Antibody edits against a winged helix-turn-helix protein from Enterocloster lavalensis

The starting antibody Fv covered a helical face of this DNA-binding protein, along with nearby loops. All structures and binding effects described here were predicted, and none was measured.

Target sequence: MFRRTAIGTNGISETKNETDDTKETIALSLIRENPAITQKEIKEKMGISLVTVKRLMANLQKSGRIQRKGSSRSGTWQVEEPKD

Starting Fv: VH: EVQLVESGPALVKPTQTLTLTCSFSGFSLSTSNVAVSWIRQPPGKALEWLALIVDTEDLYYITYSSSLKTRLTISKDTSKSQVVLTMTNMDPVDTATYYCARATVFTRSSGFVADLWGRGTLVTVSS VL: QPVLTQPPSASGTPGQRVTISCSGSSSYMGRSRVSWYQQVPGTAPKLLIYGNNKRPSGVPDRFSGSKSATSASLAISGLQSEDEADYYCAASGNSPSNIAVFGGGTKLTVL

The predicted pose of the binder on its target:
Amino acid sequence: MFRRTAIGTNGISETKNETDDTKETIALSLIRENPAITQKEIKEKMGISLVTVKRLMANLQKSGRIQRKGSSRSGTWQVEEPKD
Amino acid sequence: EVQLVESGPALVKPTQTLTLTCSFSGFSLSTSNVAVSWIRQPPGKALEWLALIVDTEDLYYITYSSSLKTRLTISKDTSKSQVVLTMTNMDPVDTATYYCARATVFTRSSGFVADLWGRGTLVTVSS
Amino acid sequence: QPVLTQPPSASGTPGQRVTISCSGSSSYMGRSRVSWYQQVPGTAPKLLIYGNNKRPSGVPDRFSGSKSATSASLAISGLQSEDEADYYCAASGNSPSNIAVFGGGTKLTVL
Repeated sequence: MFRRTAIGTNGISETKNETDDTKETIALSLIRENPAITQKEIKEKMGISLVTVKRLMANLQKSGRIQRKGSSRSGTWQVEEPKD
Repeated sequence: EVQLVESGPALVKPTQTLTLTCSFSGFSLSTSNVAVSWIRQPPGKALEWLALIVDTEDLYYITYSSSLKTRLTISKDTSKSQVVLTMTNMDPVDTATYYCARATVFTRSSGFVADLWGRGTLVTVSS
Repeated sequence: QPVLTQPPSASGTPGQRVTISCSGSSSYMGRSRVSWYQQVPGTAPKLLIYGNNKRPSGVPDRFSGSKSATSASLAISGLQSEDEADYYCAASGNSPSNIAVFGGGTKLTVL
């Protein structure tokens, strides 16, 4: 079977947009470790722009992977785990 | 053509700092989803993950094994296509083969994947 | 610190199908993607399976993987003498300090 793969993947088949998928996965890991993590802390730990952090967080919320919990000024995040 | 090669001292005395270099060729760390990870294996024992670095144009992320993080530092030397690991306060229990690996990490479908490994370098810690 | 448990050894005869398990807590394994590595003694590990059940190109299709909430399994069908090696599972962690956790390894003997 002839198939195009990403350069440098050593036989692993990956699709485009791997950079955003990686950033979202790292952000989820940080949120799981600290549900009260702020966007500024995420920015600092990942070395990315605050605009990018806001985009990642919005995407995670839109896809149902995180949701905001709490009613105070600073609530916390809940990470939604996939079933099965 | 695509490879990683570990280098560093074969023998280290207890309390000394170990410095290991991973030299890589045939790929660029500026490519998204590519990281370098260090893994070690004591003789006759299991693999143990140590550290990972992603250092691309638009993502900088470093992380360490929780049990060893106070002793480890990982960095990239962009000008030489190298990643460097230091480990302080070496002890005979740290005797192991040290591998560097290219990782495709943090994808939703794949998780951590070490898809290319160096041949490893044995570091013996002995007085 | 999460633990992935593998049987320390497994064995089979040529042509048989063998499986190697990799177990962990549901809180860890249920959120993890698993990869499998083959290590022939004296050599570096080599990727066999990623993303629970995906095979890199160049890996024979007699190697397959599966995963449930608490375990992963590597299956080797049509066992061959060159399959004699150590096999490690690895899983992605749930936090920055647990990016990758390896199982203890399984020594497979081909009788």

HC and LC mark the antibody's heavy and light chains, each numbered sequentially; residues without either label belong to the target. Each design was compared with the parent sequence, meaning the best one up to that point.

The first design carried HC p.Thr107Val in CDR-H3, where the threonine grazed Asp21, Thr22 and Thr25. The edit weakened predicted affinity and was dropped. The variant could not be placed reliably on the target. Valine swaps a hydroxyl for a methyl, which may have suited these polar neighbors poorly.

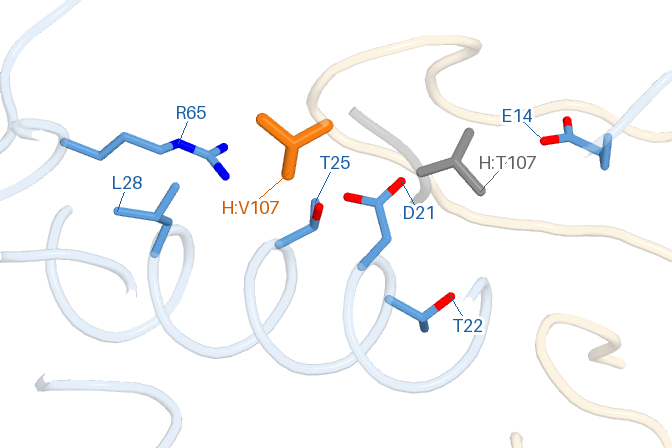
HC p.Thr107Val laid onto the parent's pose near Asp21, Thr22 and Thr25, with the old side chain gray, the new one orange and target residues blue. In every panel, a dashed line is a polar contact in that particular model; some don't hold up in repeat predictions, and the text doesn't count them.

HC p.Ser110Asp/p.Leu116Ile changed two CDR-H3 residues lacking stable target contact. The short version was likely no change in binding, so the parent sequence stayed. In a shifted pose, HC Asp110 brushed Ile7, HC Thr104 and HC Asp115 packed against it, and LC Arg33 formed a salt bridge with Asp84. These additions brought no evident benefit.

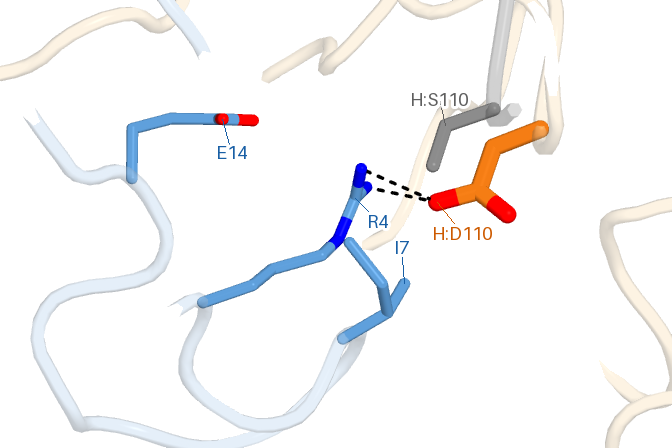
HC p.Ser110Asp with Arg4, Ile7 and Glu14.

LC p.Ser57Leu replaced a CDR-L2 serine that had no consistent partner. Taken on its own, it appeared binding-neutral in the model and was not kept. The pose moved and the leucine just reached Thr5 and Ala6, probably burying too little surface to matter.

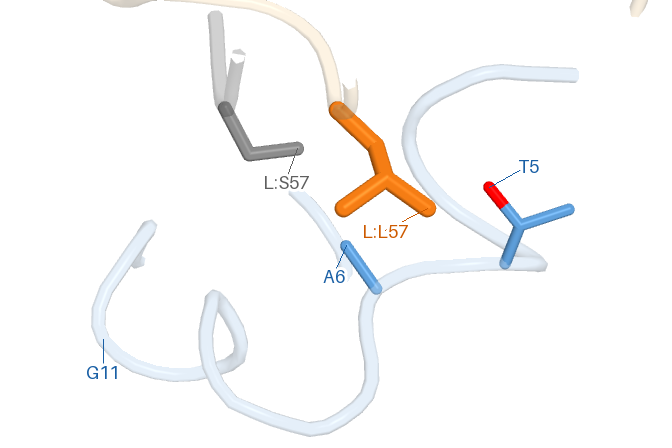
LC p.Ser57Leu with Thr5, Ala6 and Gly11.

In HC p.Asp58Tyr/p.Ser110Tyr, the CDR-H2 aspartate had held Lys23 through a salt bridge and a backbone hydrogen bond, while the serine had no regular contact. The variant behaved as a compromised binder in the prediction and was discarded. No trustworthy pose emerged. Losing the charge pair was a plausible cause, though the second tyrosine could also have interfered.

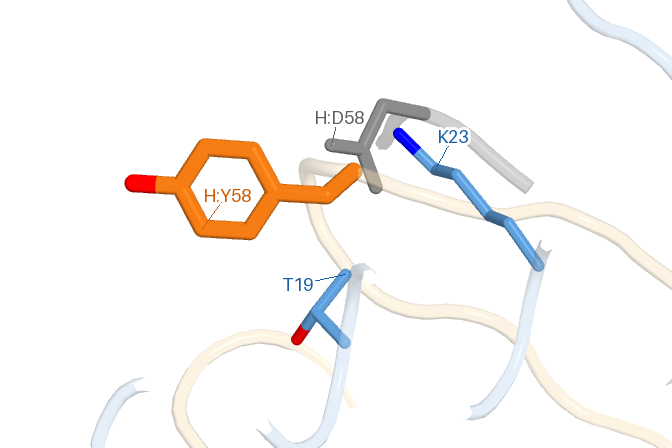
HC p.Asp58Tyr with Thr19 and Lys23.

HC p.Phe106Trp/p.Asp115Glu altered a CDR-H3 phenylalanine that lay against Thr22, Thr25 and Ile26, with a backbone hydrogen bond to Thr25, and an aspartate that grazed Gly8. The modelled interaction was essentially unaffected, and the parent sequence stood. The tryptophan packed only on Thr25, and the glutamate brushed Ile12. New packing of HC Val105 on Thr22 and a backbone hydrogen bond between LC Asn94 and Arg32 may have compensated.

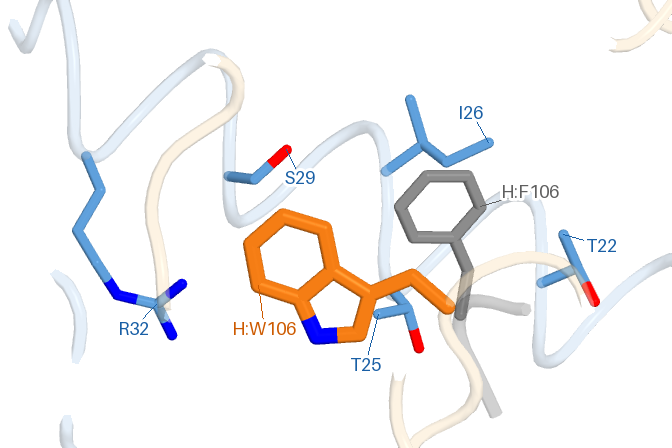
HC p.Phe106Trp with Thr22, Thr25 and Ile26.

HC p.Val105Ile/LC p.Ser57Val enlarged a CDR-H3 valine in light contact with Thr22 and replaced the unengaged CDR-L2 serine. Model output indicated about the same binding, so neither edit was retained. The isoleucine packed on Thr22, but the pose shifted and HC Asn33 lost its hydrogen bond to that threonine, perhaps an even trade. LC Val57 found no partner.

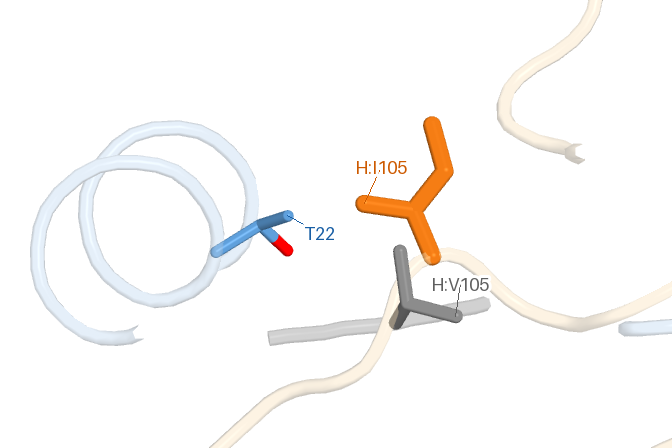
HC p.Val105Ile beside Thr22.

LC p.Tyr50Glu put an acid at a framework position with no persistent target contact. It left predicted affinity roughly as it was and was set aside. The glutamate also stayed clear of the target, which probably explained the tolerance. The pose shifted, and HC Arg108 stopped packing on Arg65.

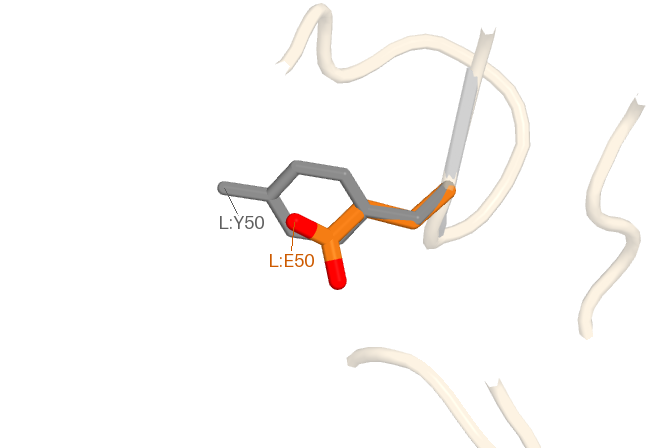
LC p.Tyr50Glu with the old binder laid onto the new pose and no target residue near enough to draw.

HC p.Leu116Arg/LC p.Asn94Asp changed the non-contacting leucine and a CDR-L3 asparagine that rested on Arg32. Binding was likely unchanged according to the model, and the parent sequence remained. HC Arg116 stayed off the target. Aspartate might have paired with Arg32, but in the altered pose it only skimmed that residue and Ser29.

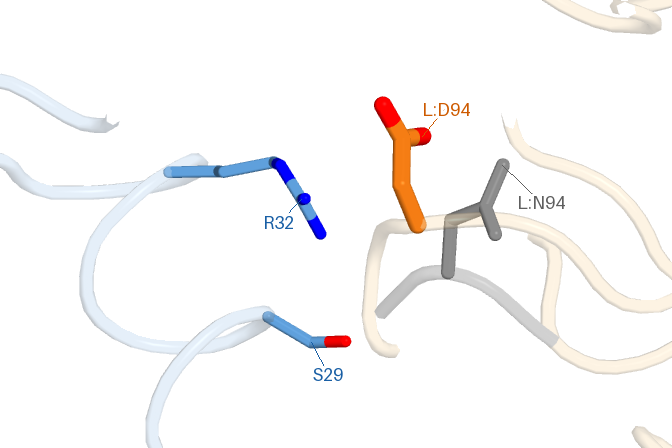
LC p.Asn94Asp with Ser29 and Arg32.

HC p.Leu59His/LC p.Ser95Asp replaced a CDR-H2 leucine nestled against Lys23, Ile26 and Met46, and a CDR-L3 serine that brushed Ser29 and Glu33. Together, the edits appeared to disfavor predicted binding and were rejected. The complex had no dependable pose. Histidine may have been too polar for that largely hydrophobic patch, or aspartate may have repelled Glu33; the pair could not be separated.

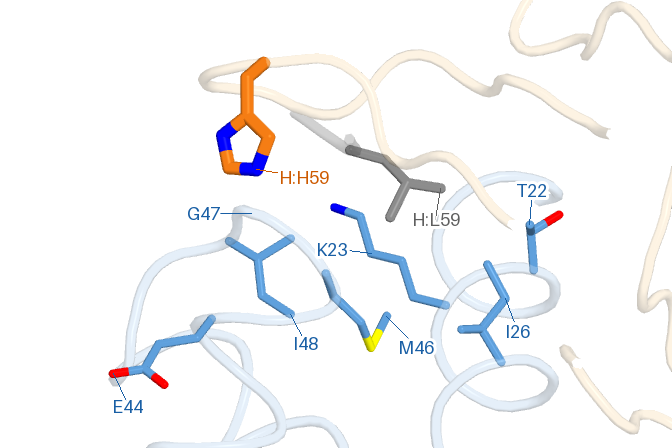
HC p.Leu59His laid onto the parent's pose near Lys23, Ile26 and Met46.

In HC p.Arg108Ser/p.Ser110His, the CDR-H3 arginine had pressed against Arg65, bringing two positive charges together, and the serine had been unengaged. This variant behaved as an improved binder in the model and became the parent sequence. HC Ser108 hydrogen-bonded to Asp21 through both side chain and backbone, HC His110 grazed Ile12 and Glu18, and HC Thr107 gained packing on Glu18. Exchanging repulsion for hydrogen bonds was a reasonable explanation, although neither edit was tested alone.

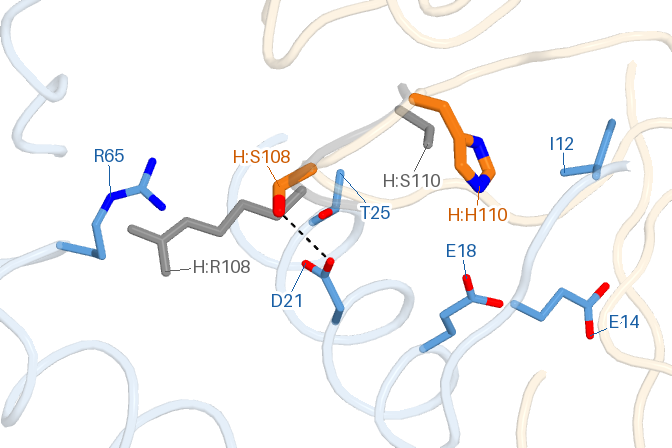
HC p.Arg108Ser/p.Ser110His with Ile12, Glu18, Asp21 and Arg65.

HC p.Phe106Ser removed the ring that, in the new parent sequence, packed on Ile26 while its backbone bonded to Thr22. The predicted interaction suffered, and the edit was abandoned. The serine hydrogen-bonded to Asp21, and HC Val105 and HC Thr107 settled on Thr25. However, the shifted pose separated HC Leu59 from Ile26 and HC Thr107 from Glu18, and broke the backbone bond of HC Ser108 to Asp21. A small polar residue may have let the loop settle less favorably.

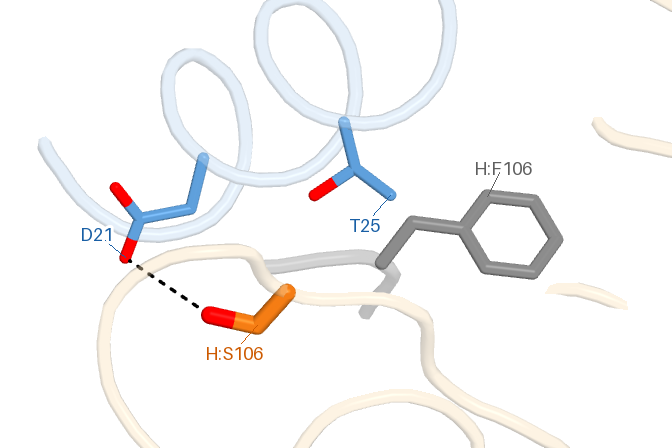
HC p.Phe106Ser near Asp21 and Thr25, with the old binder laid onto the new pose.

HC p.Val105Ser changed the valine that lightly touched Thr22. Model output pointed to impaired binding, and the parent sequence was kept. The variant's placement was uncertain. So slight a contact hardly explained this, but given the earlier tolerance of isoleucine, a branched hydrophobic residue may have supported the loop's shape.

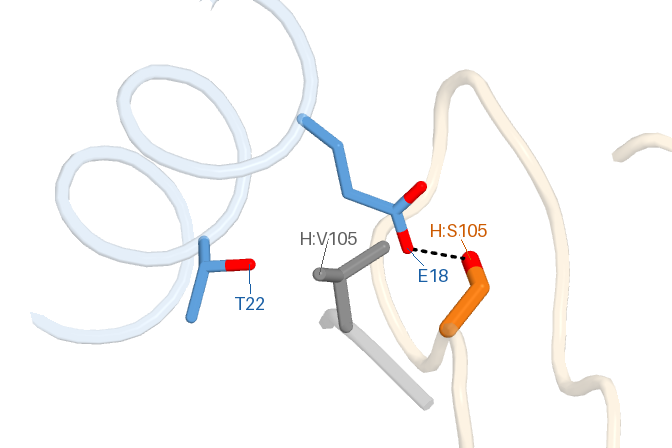
HC p.Val105Ser with Glu18 and Thr22.

HC p.Phe106Pro/LC p.Ser57Asp revisited the phenylalanine on Thr22 and Ile26, and the serine, which now grazed Asn10 and Gly11. Predicted affinity stayed about level, and the pair was not adopted. Proline kept the backbone bond to Thr22, LC Asp57 packed on Gly11, and LC Gly93 gained a backbone bond to Arg32. The pose moved, costing HC Thr107 its packing on Glu18 and LC Asn94 its packing on Arg32. An aromatic ring thus seemed dispensable at HC position 106, where nonpolar character or loop shape may have mattered more.

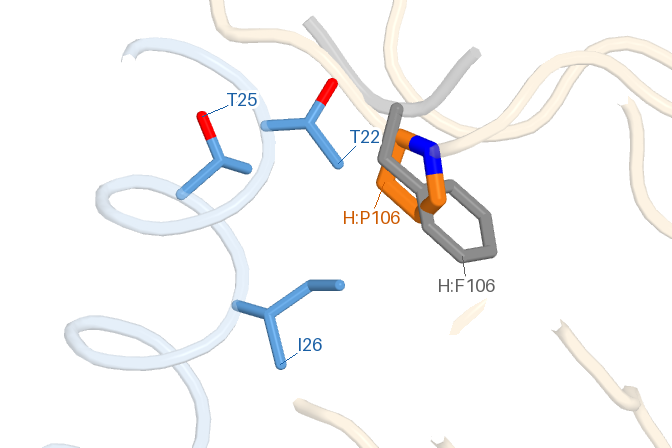
HC p.Phe106Pro with Thr22, Thr25 and Ile26.

LC p.Tyr50Leu/p.Ser95Asn replaced the tyrosine, which by now packed on Ile12 and hydrogen-bonded to the Ser13 backbone, and a serine brushing Ser29. In short, the prediction was for worse binding, so both were dropped. The asparagine still brushed Ser29, but the leucine made no lasting contact. As the pose shifted, hydrogen bonds from HC Arg102 to Gly8 and HC Asp115 to Asn10 disappeared, as did HC Thr107 packing on Glu18. The tyrosine may have mattered only once it reached the target, though the asparagine could have contributed.

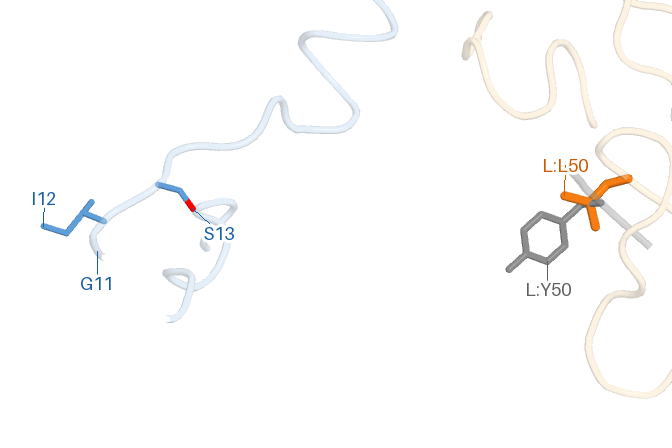
LC p.Tyr50Leu with Gly11, Ile12 and Ser13.

HC p.Tyr60His changed a CDR-H2 residue joined to Met46 by a backbone-to-backbone hydrogen bond. By itself, it appeared to favor binding in the model and entered the parent sequence. Histidine kept that bond, added another to the Gly47 backbone and packed on Gly47. The smaller ring probably fitted this helix end more closely, outweighing the loss of the bonds from HC Arg102 to Gly8 and HC Asp115 to Asn10.

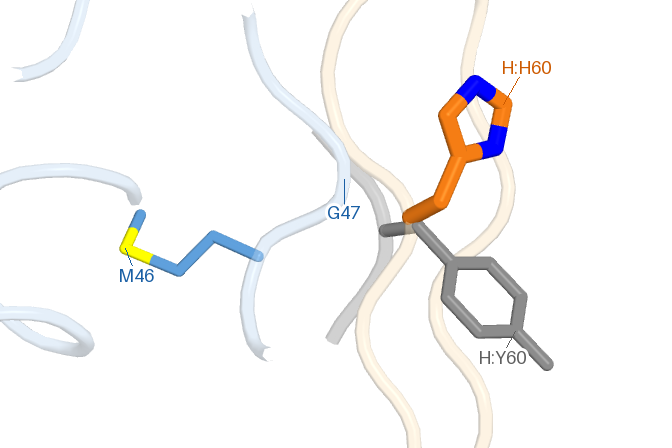
HC p.Tyr60His with Met46 and Gly47.

HC p.Phe112Trp/p.Ala114Leu enlarged two CDR-H3 residues, neither in sustained contact with the target. The variant was predicted to be an improved binder and became the parent sequence. In a shifted pose, the tryptophan covered Thr22, Thr25 and Ile26, while HC Phe106 left the latter two. HC Leu59 added packing on Thr22 and Ile48, and HC Val105 on Asp21, although HC Ser108 lost its side-chain bond to Asp21. The broad indole plausibly suited this helical surface, but HC Leu114, still off the target, could have helped by reshaping the loop.

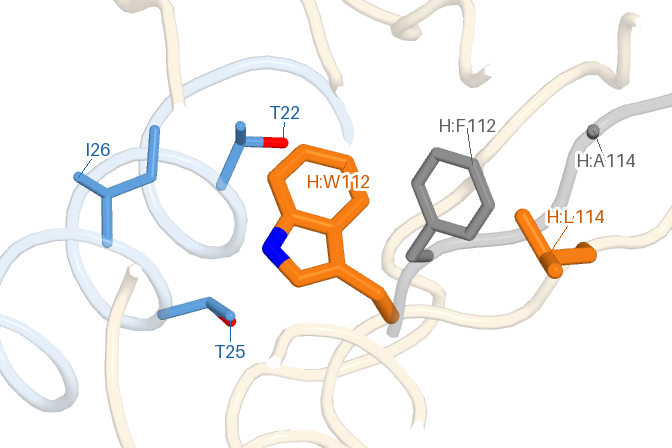
HC p.Phe112Trp/p.Ala114Leu with Thr22, Thr25 and Ile26.

The best design overall therefore carried HC p.Tyr60His/p.Arg108Ser/p.Ser110His/p.Phe112Trp/p.Ala114Leu. It had a confidently modelled interface and far better predicted binding than the starting Fv.

Final Fv: VH: EVQLVESGPALVKPTQTLTLTCSFSGFSLSTSNVAVSWIRQPPGKALEWLALIVDTEDLHYITYSSSLKTRLTISKDTSKSQVVLTMTNMDPVDTATYYCARATVFTSSHGWVLDLWGRGTLVTVSS VL: QPVLTQPPSASGTPGQRVTISCSGSSSYMGRSRVSWYQQVPGTAPKLLIYGNNKRPSGVPDRFSGSKSATSASLAISGLQSEDEADYYCAASGNSPSNIAVFGGGTKLTVL

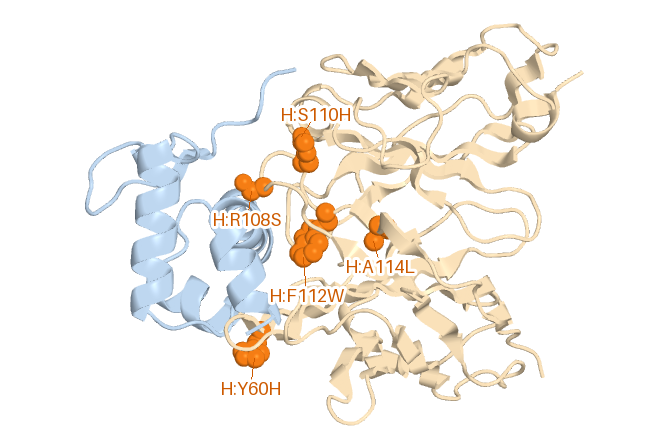
The whole final complex, with the target pale blue, the binder pale orange and side chains differing from the start as orange spheres.

The predictions favored hydrophobic cover over Thr22, Thr25 and Ile26, supplied by HC Trp112, HC Val105, HC Tyr61 and HC Leu59, which also reached Met46 and Ile48. Around that core, they favored an acid at HC position 58 facing Lys23, histidine at HC position 60 against Met46 and Gly47, and a small polar residue at HC position 108, where serine ended up hydrogen-bonded to Asp21, Glu24 and Arg65. LC Pro96 completed the helical contact on Ser29, Leu30 and Glu33.

The predictions argued against serine at HC positions 105 and 106 and valine at 107. Less certainly, because the evidence came from paired edits, they discouraged a positive charge beside Arg65 and the replacement of HC Asp58, HC Leu59 or a target-contacting LC Tyr50. Designs that only added contacts with the target's N-terminal stretch offered no predicted advantage.